# A nanobody against an SMI1/KNR4 family protein

The target is an SMI1/KNR4 family protein from Pseudomonadota.

Target sequence: MWKSLVEGLGKECRFETQANNSEIAVAEAKLNVVLPDALKACLLESNGIFGEYDLGLVWSIERIISTNIEFRESTEFSELYMPFDSMLFFADAGNGDQFFFPLQSSKVRRNDVFVWSHEDDSRNWVAPSMQKYIEWWVSGKINV

Starting nanobody, numbered sequentially along the chain: EVQLVESGGGLVQAGGSLRLSCVASGIEKLSDHMAWYRQPPGNERDWVATILLSSTYYADSVKGRFTVSRDNAKNTLYLQMNSLEPEDTATYYCWDRLRKIWGQGTLVTVSS

All structures and outcomes here come from computation, and none has been measured in the laboratory.

## The CDR2 loop

Does Leu53Phe raise, lower or preserve predicted binding? The binder's Leu53 rests against Glu70, Phe71 and Phe77 in the target's helices. The substitution is predicted to lower it. Phenylalanine keeps these neighbors and reaches the target's Ser74, but the binder loses its Lys29 salt bridge, Asp32 packing and Ser55 hydrogen bond. The rigid ring may be too bulky here.

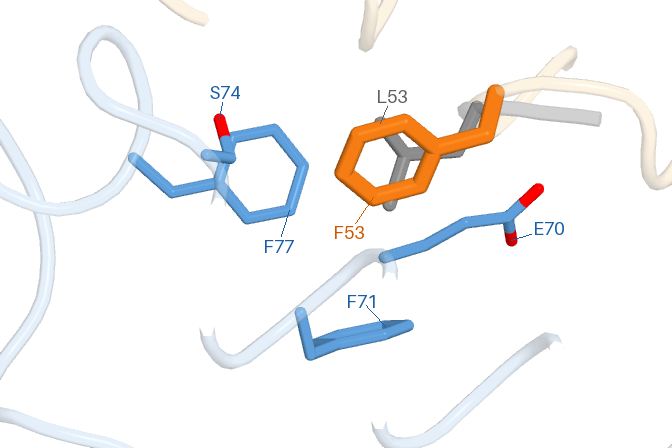
Leu53Phe beside the target's Glu70, Phe71, Ser74 and Phe77, with the old side chain gray, the new one orange and target residues blue. Here and below, any dashes link polar atoms that lie close in one sampled model; the description keeps to bonds found in a majority of the models.

How does modelled binding shift, if at all, with Leu53Lys at the same largely nonpolar contact? It shifts sharply downward, and the binder has no reliable placement on the target. Although the target's Glu70 offers an opposite charge, burying lysine beside aromatic rings probably costs too much.

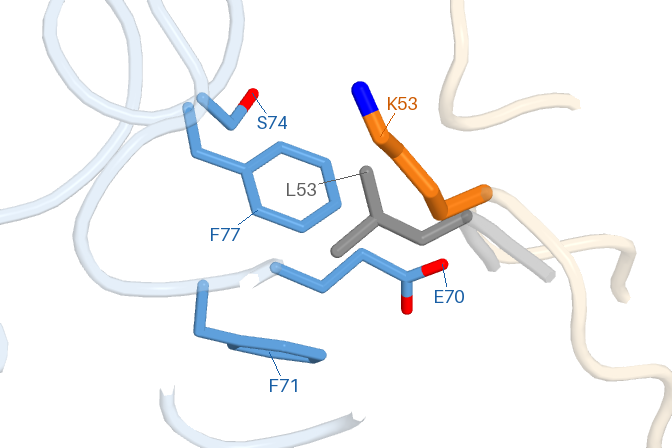
Leu53Lys with the target's Glu70, Phe71, Ser74 and Phe77.

What happens with Tyr58Asp, where the binder's tyrosine only grazes the target's Gly94? Predicted binding is roughly unchanged. Aspartate is just as peripheral, which likely explains the tolerance, and losing the binder's Ser55 hydrogen bond to the target's Arg63 has no evident cost. Tyr58 stays.

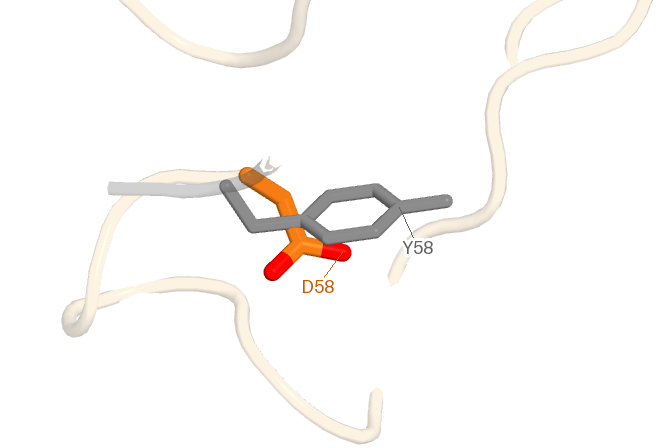
Tyr58Asp, with no target residue near enough to draw.

Does Tyr57Ser improve or worsen predicted binding? The binder's Tyr57 lies across the target's Asp92, Gly94, Asn95 and Gly96 and hydrogen-bonds to Arg63 and Gln98. The substitution worsens it in the model. Serine touches Asn95 and hydrogen-bonds to the Gly96 backbone, but gives up the other contacts. It seems too small to cover this glycine-rich loop and reach the polar side chains beyond.

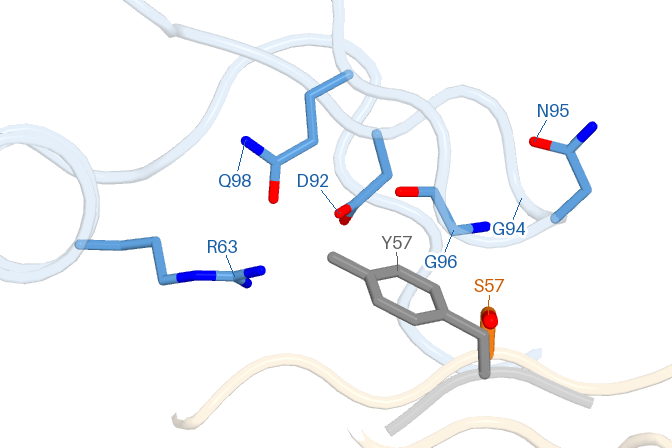
Tyr57Ser with the target's Arg63, Asp92, Gly94, Asn95, Gly96 and Gln98.

## CDR3 and the aromatic patch

Would Arg97Lys make the binder behave any differently? Its Arg97, in CDR3, hydrogen-bonds to the backbone of the target's Glu119. Yes, it is predicted to bind more strongly. Lysine keeps that bond and packs against the target's Leu80, while the binder's His33 and Tyr37 gain hydrogen bonds to the target's Tyr81 and Glu119, respectively. The slimmer side chain may let the surfaces settle together while retaining the positive charge. This variant becomes the best design so far, and Lys97 is carried forward.

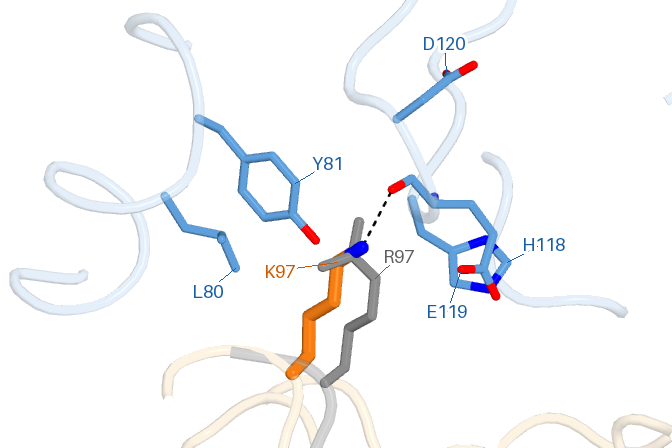
Arg97Lys with the target's Leu80, Tyr81, His118, Glu119 and Asp120.

With Lys97 in place, does Leu53Phe raise, lower or preserve predicted binding? Leucine still contacts the target's Glu70, Phe71 and Phe77. The substitution lowers it, as computed before. The ring again adds the target's Ser74, while the binder's Lys29 loses the target's Glu76 and its Leu52 loses the target's Trp116. The repeat suggests that the ring itself fits poorly.

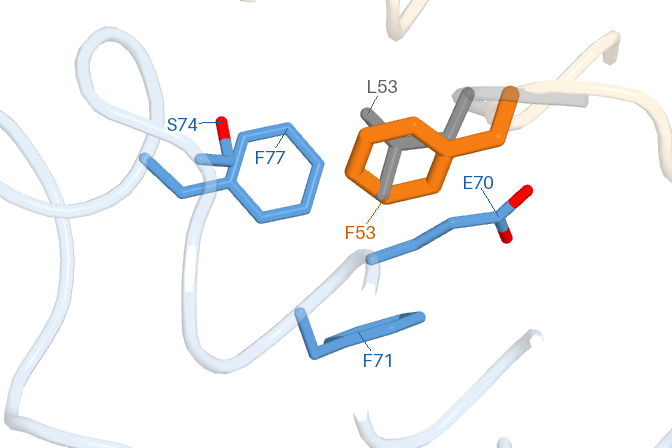
Leu53Phe in the Lys97 design, with the target's Glu70, Phe71, Ser74 and Phe77.

How does modelled binding shift when Leu53Asn changes that same contact? It falls steeply. Asparagine still touches the target's Glu70 and Phe77 but loses Phe71, and the binder's His33 comes away from Phe77. Since asparagine approaches leucine in size, its polarity is the likely problem.

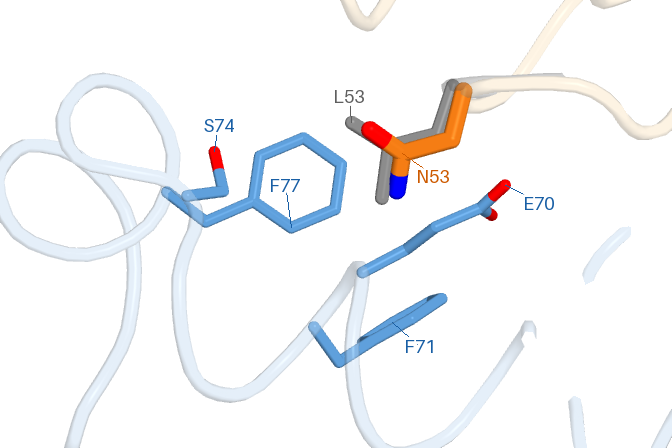
Leu53Asn with the target's Glu70, Phe71, Ser74 and Phe77.

What happens with Leu52Ile next door, where the binder's leucine nestles among the target's Phe71, Phe77 and Trp116? Little changes in predicted binding. Isoleucine keeps the phenylalanines and exchanges Trp116 for Gly96 and His118, and the binder's Lys97 gains a salt bridge to the target's Glu119. This pocket appears to accept either branching pattern. Leu52 is retained.

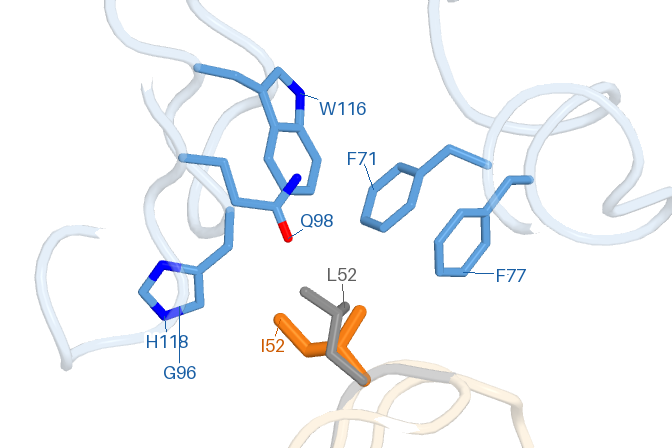
Leu52Ile with the target's Phe71, Phe77, Gly96, Gln98, Trp116 and His118.

## Across CDR1 and CDR2

Does Leu30Phe help or hurt, given that this CDR1 leucine scarcely reaches the target's Glu76? It is predicted to weaken binding. Phenylalanine makes no more contact than leucine. The binder's Tyr37 loses its hydrogen bond to the target's Glu119, but that also happens with the neutral Leu52Ile, so the contacts leave this result unexplained.

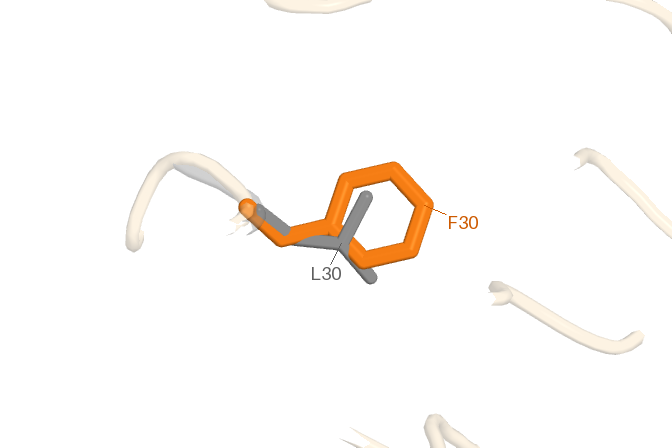
Leu30Phe, with no target residue close enough to show.

Would Tyr57Trp make any difference? In the best design so far, the binder's tyrosine covers the target's Asp92, Gly94, Asn95 and Gly96 and hydrogen-bonds to Arg63. Yes, weaker binding is expected. Tryptophan covers the same residues but loses the Arg63 bond. Together with the serine variant, this suggests that the site prefers a ring with a hydroxyl at its tip.

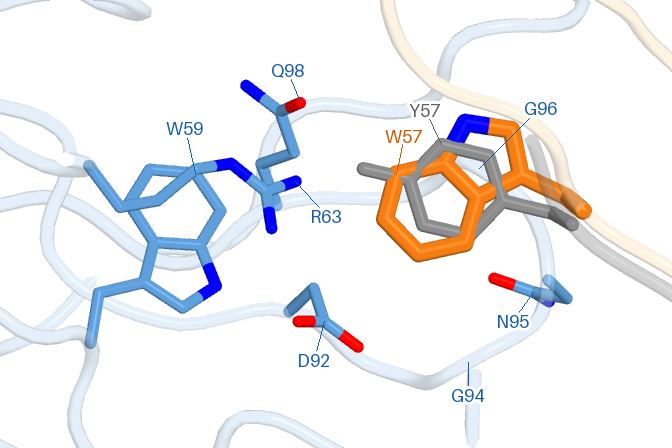
Tyr57Trp with the target's Trp59, Arg63, Asp92, Gly94, Asn95, Gly96 and Gln98.

Does His33Leu raise, lower or preserve predicted binding? The binder's His33 sits against the target's Phe77 and His118 and hydrogen-bonds to Tyr81. The model indicates that binding is preserved. Leucine keeps the packing without the hydrogen bond, so filling this space may matter more than polarity. His33 stays.

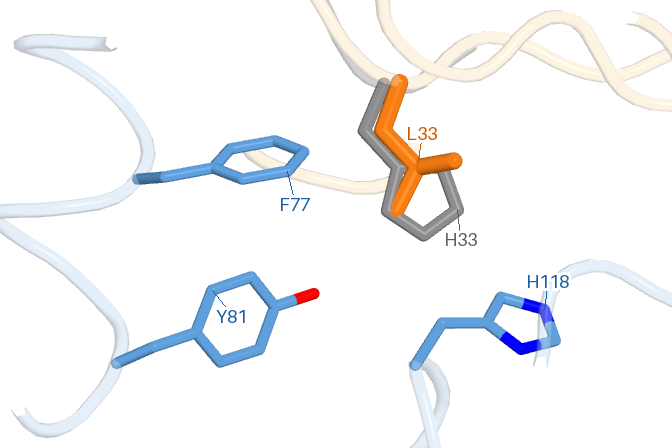
His33Leu with the target's Phe77, Tyr81 and His118.

How does modelled binding shift with Ser54Tyr, at a binder serine that hydrogen-bonds to the target's Glu70? It shifts far downward. Tyrosine loses the bond and hardly meets Glu70. Its hydroxyl probably sits too far from the backbone to take over serine's role.

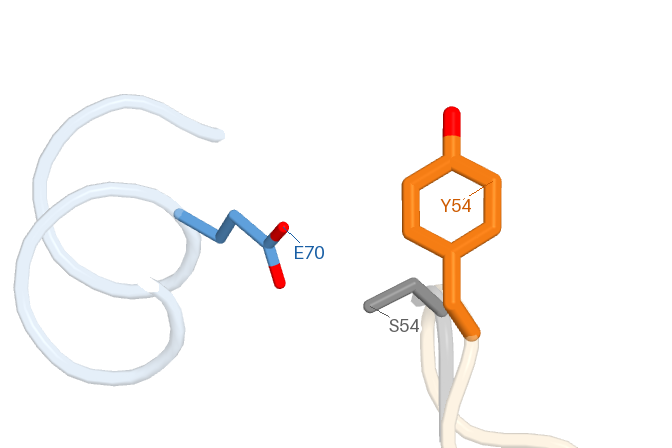
Ser54Tyr with the target's Glu70.

What happens with Leu52Asn, at the binder's contact with the target's Phe71, Phe77 and Trp116? Predicted binding becomes much weaker, and the model finds no convincing arrangement of the complex. Isoleucine was tolerated, so the likely trouble is placing a polar amide in an aromatic pocket, where it sheds water for little return.

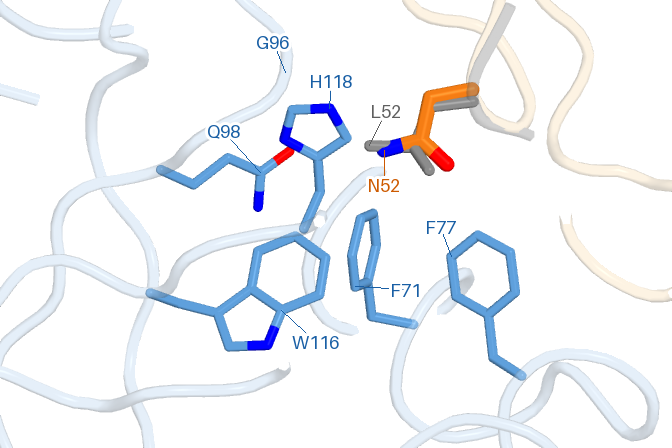
Leu52Asn with the target's Phe71, Phe77, Gly96, Gln98, Trp116 and His118.

## The edges near the target's Glu76 and Arg63

Does Ser31His improve or worsen predicted binding? The binder's Ser31, in CDR1, only brushes the target's Glu76. The substitution worsens it in the model. Histidine packs against the target's Glu76 and Phe77, but the binder's Leu98 loses Glu76 and its His33 loses Phe77. The added ring may crowd out neighbors that use this surface better.

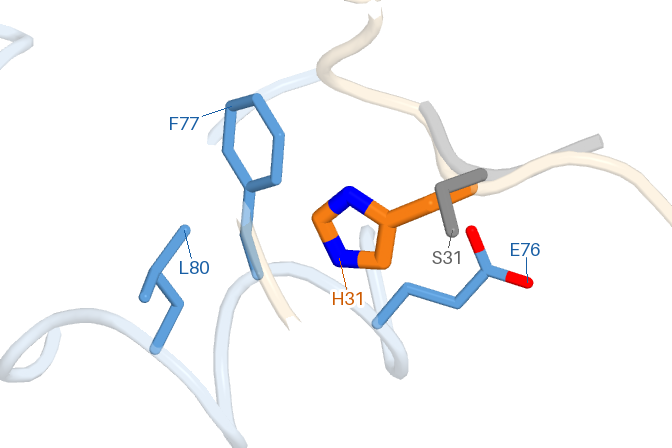
Ser31His with the target's Glu76, Phe77 and Leu80.

Would Ser55Asp change anything, where the binder's serine now makes only faint contact with the target's Arg63? Yes, the variant is predicted to bind more weakly. Aspartate forms a salt bridge with Arg63 but also lies close to the target's negative Glu70. That repulsion, along with the cost of stripping water from a charge, may outweigh the new pairing.

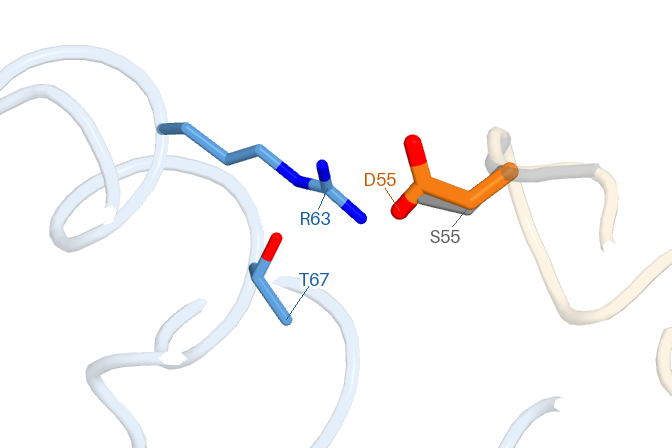
Ser55Asp with the target's Arg63 and Thr67.

Does Ser31Gly raise, lower or preserve predicted binding at the binder's glancing contact with the target's Glu76? It raises it in the model. Glycine itself adds no contact, but the binder's Asp32 gains a hydrogen bond to the target's Ser74, and its Leu52 trades the target's Phe71 for Gly96 and His118. The gain comes even though the binder's Lys29 salt bridge and Tyr37 hydrogen bond disappear. Extra room or backbone freedom may help CDR1 settle, which fits the histidine result, though the contacts alone do not establish this. The variant, with Gly31 and Lys97, becomes the best design so far.

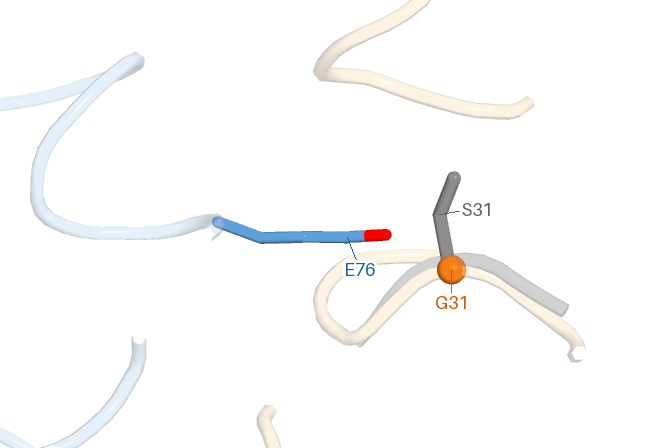
Ser31Gly with the target's Glu76.

## The leucines of CDR2 and CDR3

How does modelled binding shift with Leu53Met, now that the binder's leucine touches the target's Glu70, Phe71, Ser74 and Phe77? It stays about level. Methionine keeps all but Phe71, which the binder's Leu52 picks up. Being nonpolar and flexible, it can plausibly adapt where phenylalanine, lysine and asparagine cannot. Leu53 is kept.

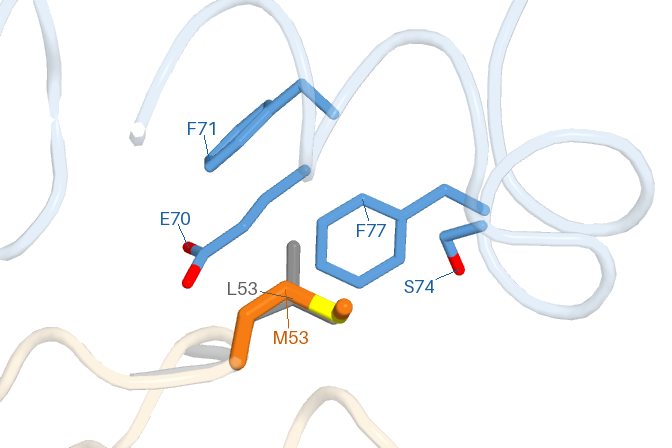
Leu53Met with the target's Glu70, Phe71, Ser74 and Phe77.

What happens with Leu98Gln, where the binder's CDR3 leucine lies along the target's Glu76, Glu79 and Leu80? Predicted binding gets weaker. Glutamine still packs on Glu76 and hydrogen-bonds to Glu79, but loses Leu80. The polar bond apparently does not repay the lost hydrophobic contact, and Leu98 remains.

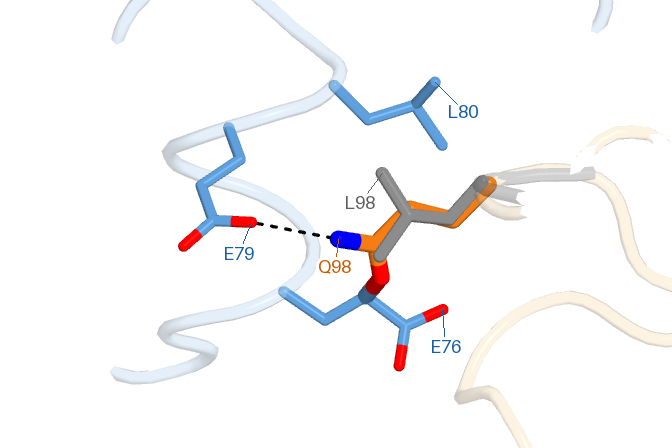
Leu98Gln with the target's Glu76, Glu79 and Leu80.

## What this target wants from a binder

The best design overall carries Ser31Gly and Arg97Lys. It is predicted to bind far better than the starting nanobody, and its interface is modelled with confidence.

Final sequence: EVQLVESGGGLVQAGGSLRLSCVASGIEKLGDHMAWYRQPPGNERDWVATILLSSTYYADSVKGRFTVSRDNAKNTLYLQMNSLEPEDTATYYCWDKLRKIWGQGTLVTVSS

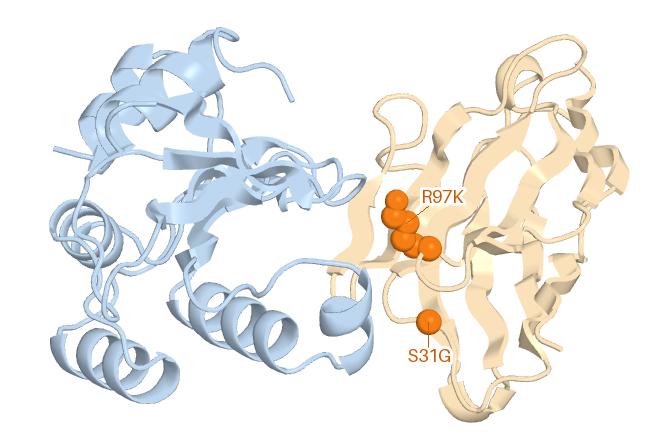
The final complex, with the target pale blue, the binder pale orange and the substituted positions 31 and 97 as orange spheres.

The predictions favor medium-sized, nonpolar side chains at binder positions 52 and 53, against the aromatic patch around the target's Phe71 and Phe77. Leucine suits both, with isoleucine comparable at 52 and methionine at 53. Beside them, the predictions favor Ser54 for its hydrogen bond to the target's Glu70, and Tyr57 for covering the target's Gly94 to Gly96 loop while reaching Arg63.

In CDR3, the modelled preference is for lysine at 97, between the target's Leu80 and Glu119, and leucine at 98, also against Leu80. In CDR1 it is for glycine at 31, with histidine or leucine filling the space at 33. The binder's Asp32, Trp47, Lys63 and Arg99 also touch the target, but no variant tests them.

The predictions argue most strongly against asparagine at binder position 52 or 53, lysine at 53 and tyrosine at 54. They also disfavor added rings at 30, 31 and 53, serine or tryptophan at 57, a negative charge at 55 and glutamine at 98. On this surface, a new salt bridge or hydrogen bond does not by itself bring better predicted binding.